Designing a minibinder against an HTH merR-type domain-containing protein

The site on this HTH merR-type domain-containing protein is mostly one long helix, with a stripe of nonpolar side chains bordered by lysines, an arginine and glutamates. A binder has to shield the stripe from water while leaving those charges solvated or paired.

Target sequence: MPYKDREIEKQYFTIGEVAAQFNVAPSLIRFWETEFEELRPRKSKKGNRLYTPQDVDIFRTIYHLVKERGYTIPGARDMLKQKGPQLKEKIDVIQSLEKIRKFMVTMKKELDAIGKAQQG

Starting minibinder, 73 residues: MKKGKEKEEKIKKDIDKLFEKFKKFVKEELKNIPPDLKEKVVKIFIEFGIKNFDEVIKVLDKIIEILKEDEKQ

Predicted structure:
Amino acid sequence: MPYKDREIEKQYFTIGEVAAQFNVAPSLIRFWETEFEELRPRKSKKGNRLYTPQDVDIFRTIYHLVKERGYTIPGARDMLKQKGPQLKEKIDVIQSLEKIRKFMVTMKKELDAIGKAQQG
Amino acid sequence: MKKGKEKEEKIKKDIDKLFEKFKKFVKEELKNIPPDLKEKVVKIFIEFGIKNFDEVIKVLDKIIEILKEDEKQ
């Protein structure tokens, strides 16, 4: 399949799109580019950053480590170098279980409210 | 007497709807979980059932904590 090396134009996200997806400022994304060598998006001829889906996955991993788990940037850097691909799978599992847990907490509140309405 | 029975039936119907929403949600989220962990999670729901929601939440918290600690290795 000769097309694979002609990548380029179709699967890119802008920095604004990535920022919106993670509800962060574009300046945070630019800062993490300087701190994480794995996050090196290509730039267009006009100088705009072009994030591939892989770049977005790398950013998502960094976001999880730093913002959700509280790693320092040096600590997150070490984790990303050592376990990058495996981290994505673990992050997905953790997030799914957290969603289930959150749903159960909400459901318990609803059940408790139903019980209190019965009691009057 | 009739009011008590009708109120009880409405409460049961509301609870049934809530559990149907929960089952659908969990079924979708379990697609993201490896089969061996999925089996353990399902086993917890079977063992504790609806009477022990707090215990299921506690066990889920422990599993999540273990997974987060394993990340740090």

At the start, binder helix 1 lies along target I100, F103, M107 and L111, while helix 3 covers target I94, L97, R101 and M104. The binder's tail reaches toward target R69, K83 and K90. All structures and binding effects described here come from a predictive model, and none was measured at the bench. Each design mutates the running best, initially this starting sequence, and is compared with it. Mutations always refer to the binder.

Design 1. K21->I + L30->P + D70->N + K72->H is predicted to bind more weakly. Binder D70 starts in a salt bridge with target K90, while the other three residues only graze the target. The mutant cannot be placed reliably, so its contacts are unknown. Losing the charge or disturbing helix 1 with proline are both plausible causes.

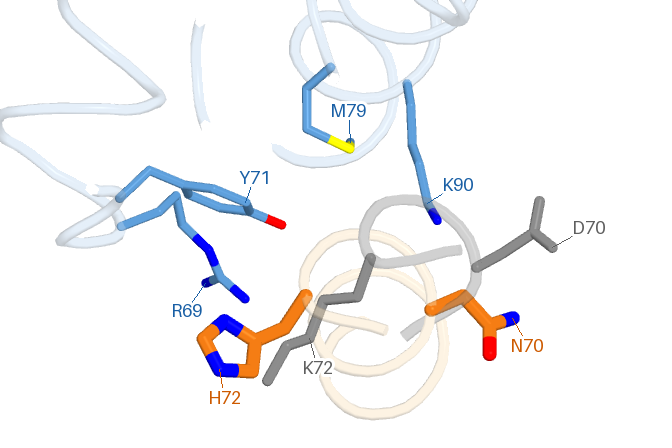
K72->H and D70->N, old side chains gray and new ones orange, with target R69, Y71, M79 and K90 in blue. The close-ups each come from a single predicted structure, whose polar contacts are dashed; the text counts only contacts that most of the models share.

Design 2. With L18->Y + F22->S + V26->L + F53->Y, predicted affinity falls. The original residues together cover the target stripe from I100 to L111. No dependable arrangement emerges for the mutant, though removing a ring and bringing hydroxyls to a nonpolar surface probably suits it poorly.

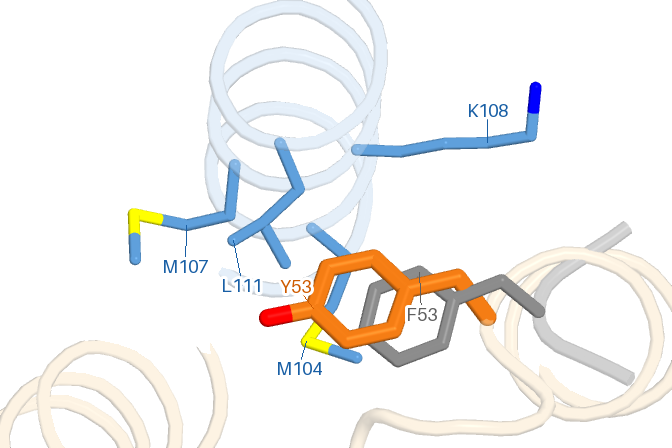
F53->Y beside target M104, M107, K108 and L111.

Design 3. L60->F + K72->V is predicted to bind more tightly and becomes the running best. On helix 3, leucine rests only against target R101, whereas phenylalanine also reaches L97, I100 and M104. In the tail, valine replaces a loosely engaged lysine and settles against target R69, M79 and L87. Both mutations plausibly bury more nonpolar surface, and their contributions cannot be separated.

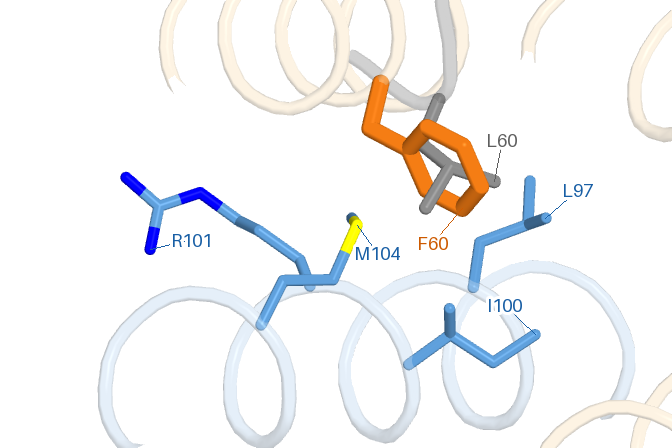
L60->F with target L97, I100, R101 and M104.

Design 4. With F53->V + E69->M, computed binding goes up, and both mutations are carried forward. Valine keeps target M104 and M107 but gives up K108, and methionine, like the glutamate before it, only brushes target R69. These contacts do not explain the gain. It may arise elsewhere, since binder K68 adds a backbone hydrogen bond to target K90 and binder V72 now meets target K83 and Q86.

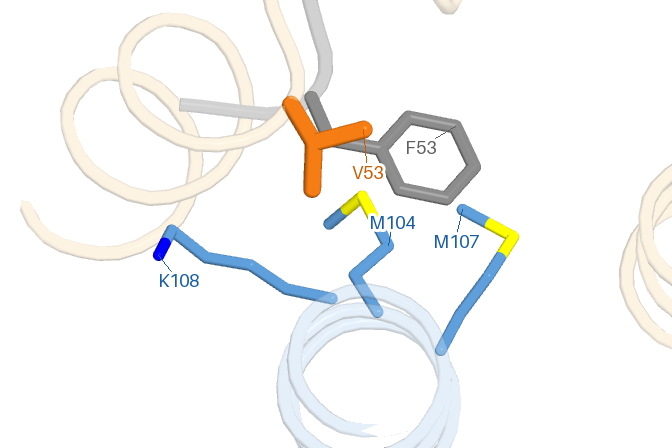
F53->V next to target M104, M107 and K108.

Design 5. F22->N + D54->E is expected to be a weaker binder. On helix 1, F22 lies against target F103, M104 and M107, and the smaller, polar asparagine loses M104. Glutamate at binder position 54 preserves the salt bridge to target K108, which makes the missing ring the likelier cause.

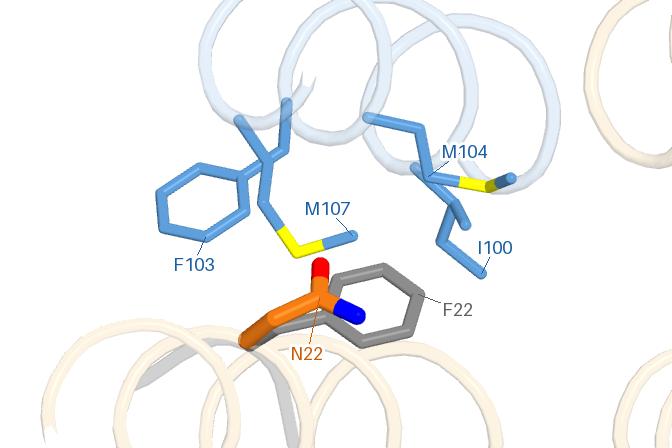
F22->N with target I100, F103, M104 and M107.

Design 6. For F60->L + L67->V, predicted affinity falls sharply. Leucine keeps target I100 and picks up R101, but no longer reaches L97 or M104. Valine still touches target I94, although binder positions 67 and 68 both lose backbone hydrogen bonds to target K90. Thinner coverage of the stripe and a looser end to helix 3 may both contribute.

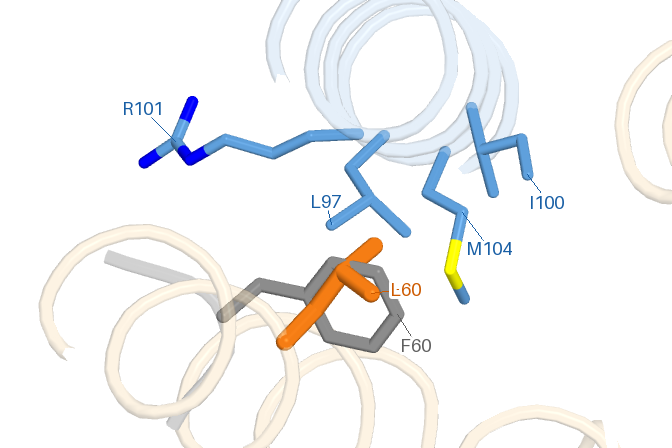
F60->L among target L97, I100, R101 and M104.

Design 7. F22->Y + V72->Y is predicted to bind far more weakly. Binder Y22 gains target T106 and a hydrogen bond to E110 but leaves M104. Binder Y72 trades target K83 and Q86 for L65 and M79. The larger side chains may pull the binder out of register, so that the new contacts fail to repay the old.

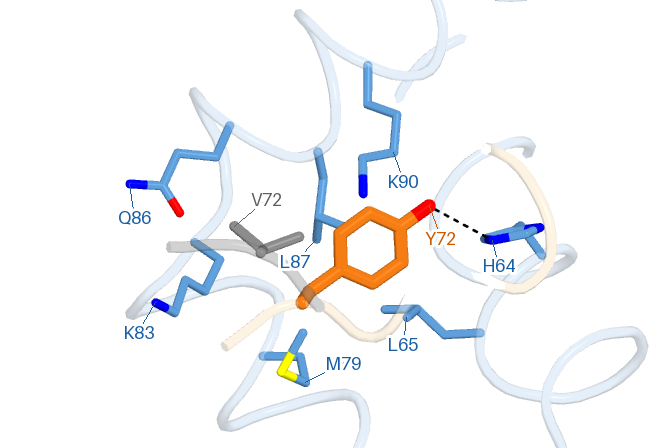
V72->Y with target L65, M79, K83, Q86 and L87.

Design 8. With F25->L + I64->R, predicted binding is greatly reduced. Beforehand, binder F25 covers target K99, I100 and F103, and binder I64 sits against target L97 and E98. The mutant complex is too uncertain to interpret. Arginine might seem a partner for target E98, but it would also put a charge beside nonpolar L97, just as helix 1 loses a ring.

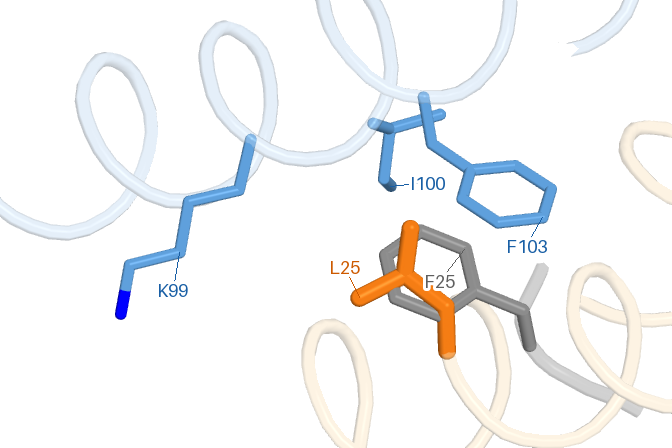
F25->L beside target K99, I100 and F103.

Design 9. K5->L + K7->P + F60->L + M69->F sends computed binding steeply down. Binder L60 touches only target R101, abandoning L97, I100 and M104. Proline removes the hydrogen bond from binder K7 to the backbone of target A117 and may distort helix 1. Binder positions 5 and 69 have little or no target contact in either form, so they are less likely causes.

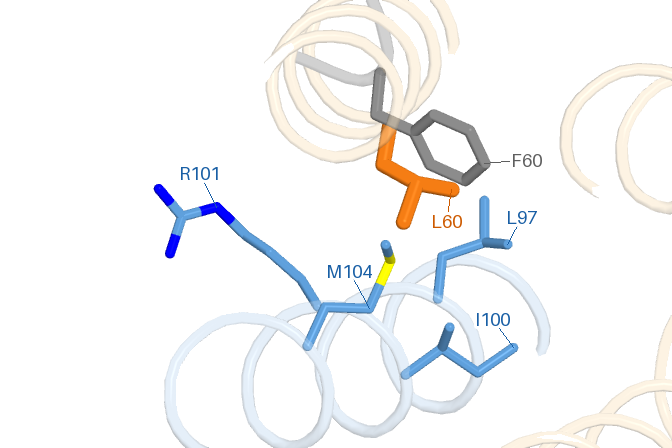
F60->L shown against target L97, I100, R101 and M104.

Design 10. With I33->F + L67->V + D70->E + E71->D, predicted affinity rises, and this becomes the running best. In the loop after helix 1, phenylalanine keeps target S96 and L97 and adds V93, which binder P34 releases. Valine stays on target I94 but loses a backbone hydrogen bond to K90, and the swapped acids keep their partners. Binder F22 also gains target I100. Fuller coverage of the stripe is a reasonable reading, though no mutation is isolated.

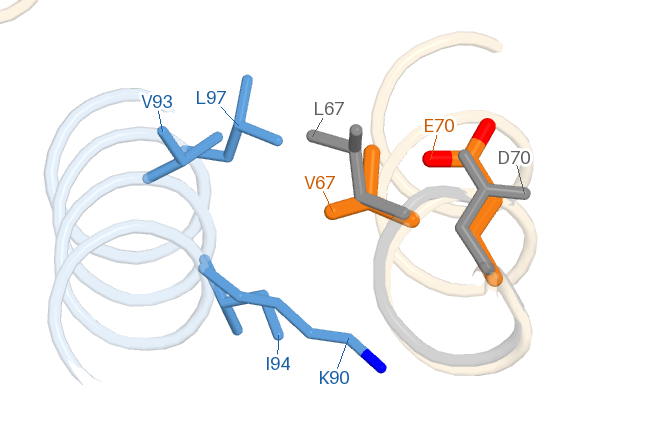
L67->V and D70->E near target K90, V93, I94 and L97.

Design 11. K21->L + F22->V + F33->I + L37->A is expected to be a much weaker binder. Binder V22 loses target I100 and M104, and binder I33 makes no lasting contact where phenylalanine spanned three residues. The other two mutations loosen contact with target F103 and V93. The binder appears to uncover several neighbouring parts of the stripe at once.

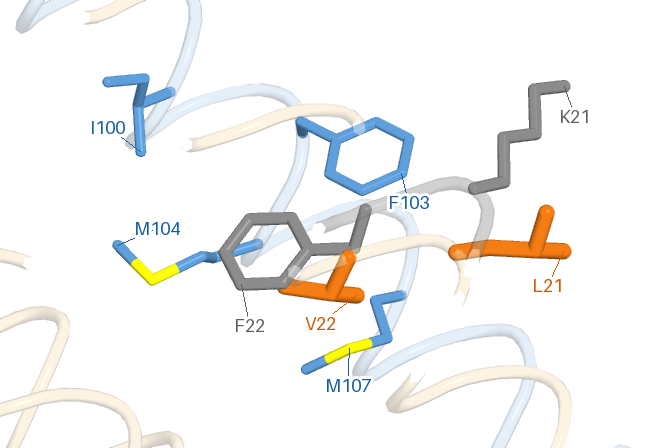
F22->V and K21->L with target I100, F103, M104 and M107.

Design 12. For F60->L + V72->D, predicted binding is reduced. Leucine again loses target M104. Aspartate forms salt bridges with target R69 and K90 and a hydrogen bond to target Y71, but gives up valine's packing, while binder D71 loses its own bridge to target R69. Exposed ion pairs compete with water and may not compensate for the lost nonpolar contact.

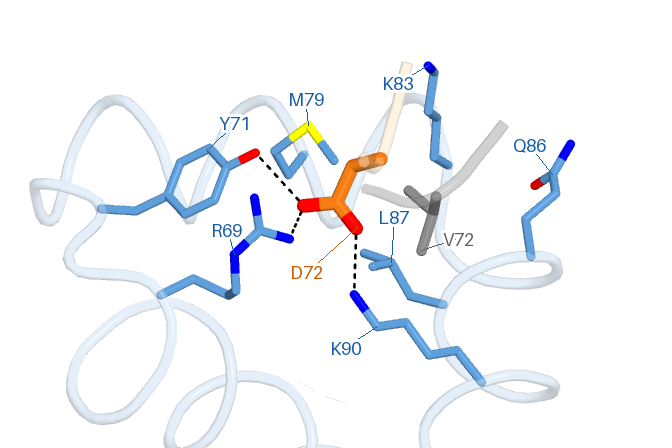
V72->D amid target R69, Y71, M79, L87 and K90.

Design 13. F22->S + F45->L is predicted to bind more weakly. Serine retains only target F103, losing I100, M104 and M107. On helix 2, leucine scarcely reaches target M104, where phenylalanine rested. Both mutations withdraw from the same methionine, which suggests that this patch needs bulk.

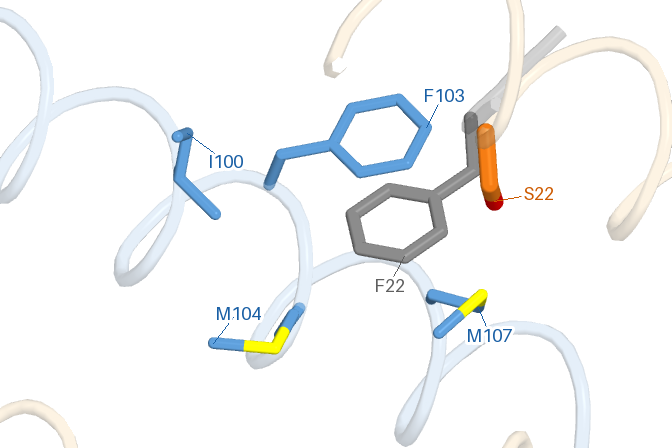
F22->S facing target I100, F103, M104 and M107.

Design 14. With K7->V + D54->E, predicted binding is essentially unchanged, and the running best stays. Valine drops the hydrogen bond to the backbone of target A117. Glutamate still leans on target K108, this time without a salt bridge. These peripheral polar links therefore seem to contribute little.

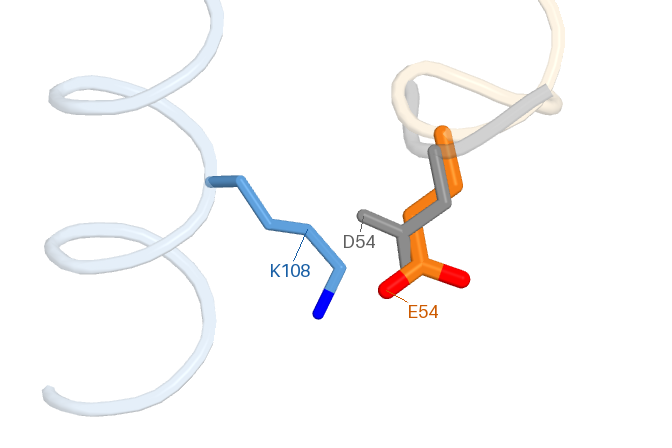
D54->E beside target K108.

Design 15. For F19->I + F22->Y + F33->Q + V56->Y, computed binding goes down. Binder I19 loses target M107 and L111, and binder Q33 keeps target V93 but not S96 or L97. Both tyrosines retain their predecessors' partners, including target M104. The visible losses point to binder positions 19 and 33, although burying hydroxyls could also carry a cost.

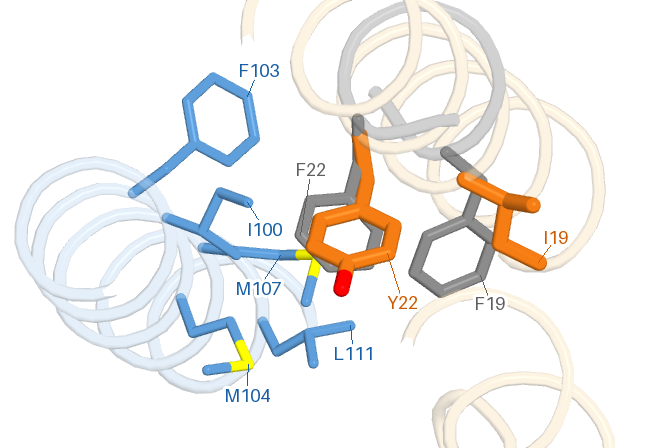
F22->Y and F19->I with target I100, F103, M104, M107 and L111.

Design 16. With F19->T + E29->D + F45->L + D71->S, predicted affinity falls a long way. Threonine leaves target M107 and L111, leucine only skims target I100 and M104, and serine forfeits the salt bridge to target R69. The shorter acid at binder position 29 exchanges target S96 and I100 for a salt bridge with K99. That new pair probably cannot offset losses spread along the interface.

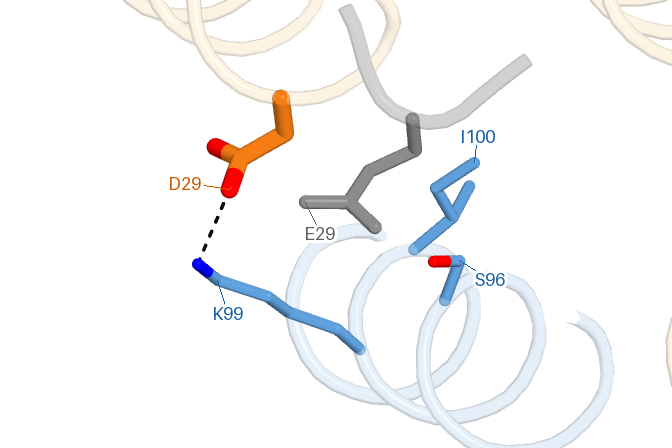
E29->D near target S96, K99 and I100.

The best overall is design 10, which is predicted to bind far more tightly than the start. It carries I33->F + F53->V + L60->F + L67->V + E69->M + D70->E + E71->D + K72->V, and its interface is modelled with confidence.

Final sequence: MKKGKEKEEKIKKDIDKLFEKFKKFVKEELKNFPPDLKEKVVKIFIEFGIKNVDEVIKVFDKIIEIVKMEDVQ

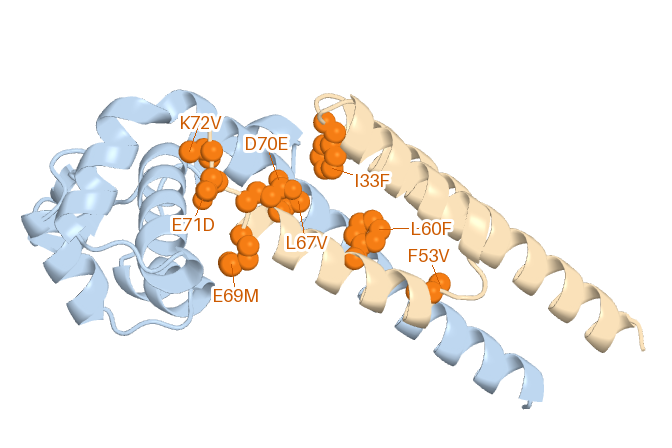
The final complex, with the target pale blue, the binder pale orange and side chains that differ from the start as orange spheres.

The predictions favor continuous nonpolar coverage of the target helix from V93 to L111, especially around L97, I100, M104 and M107. Because mutations come in groups, individual preferences are inferences. The best supported are phenylalanines at binder positions 22 and 60, since every design replacing either has lower predicted affinity, even with tyrosine at 22. Phenylalanine also appears to suit binder positions 19, 25, 33 and 45, while valine suffices at 53 and 67 and fits the tail at 72.

Along the edges, the favored design keeps binder E29 on target S96 and acids opposite target R69 and R101, whereas the polar links at binder positions 7 and 54 look dispensable. The predictions argue against shrinking the central rings, making them polar, or trading their packing for exposed salt bridges. More tentatively, they disfavor proline in helix 1 and arginine at binder position 64.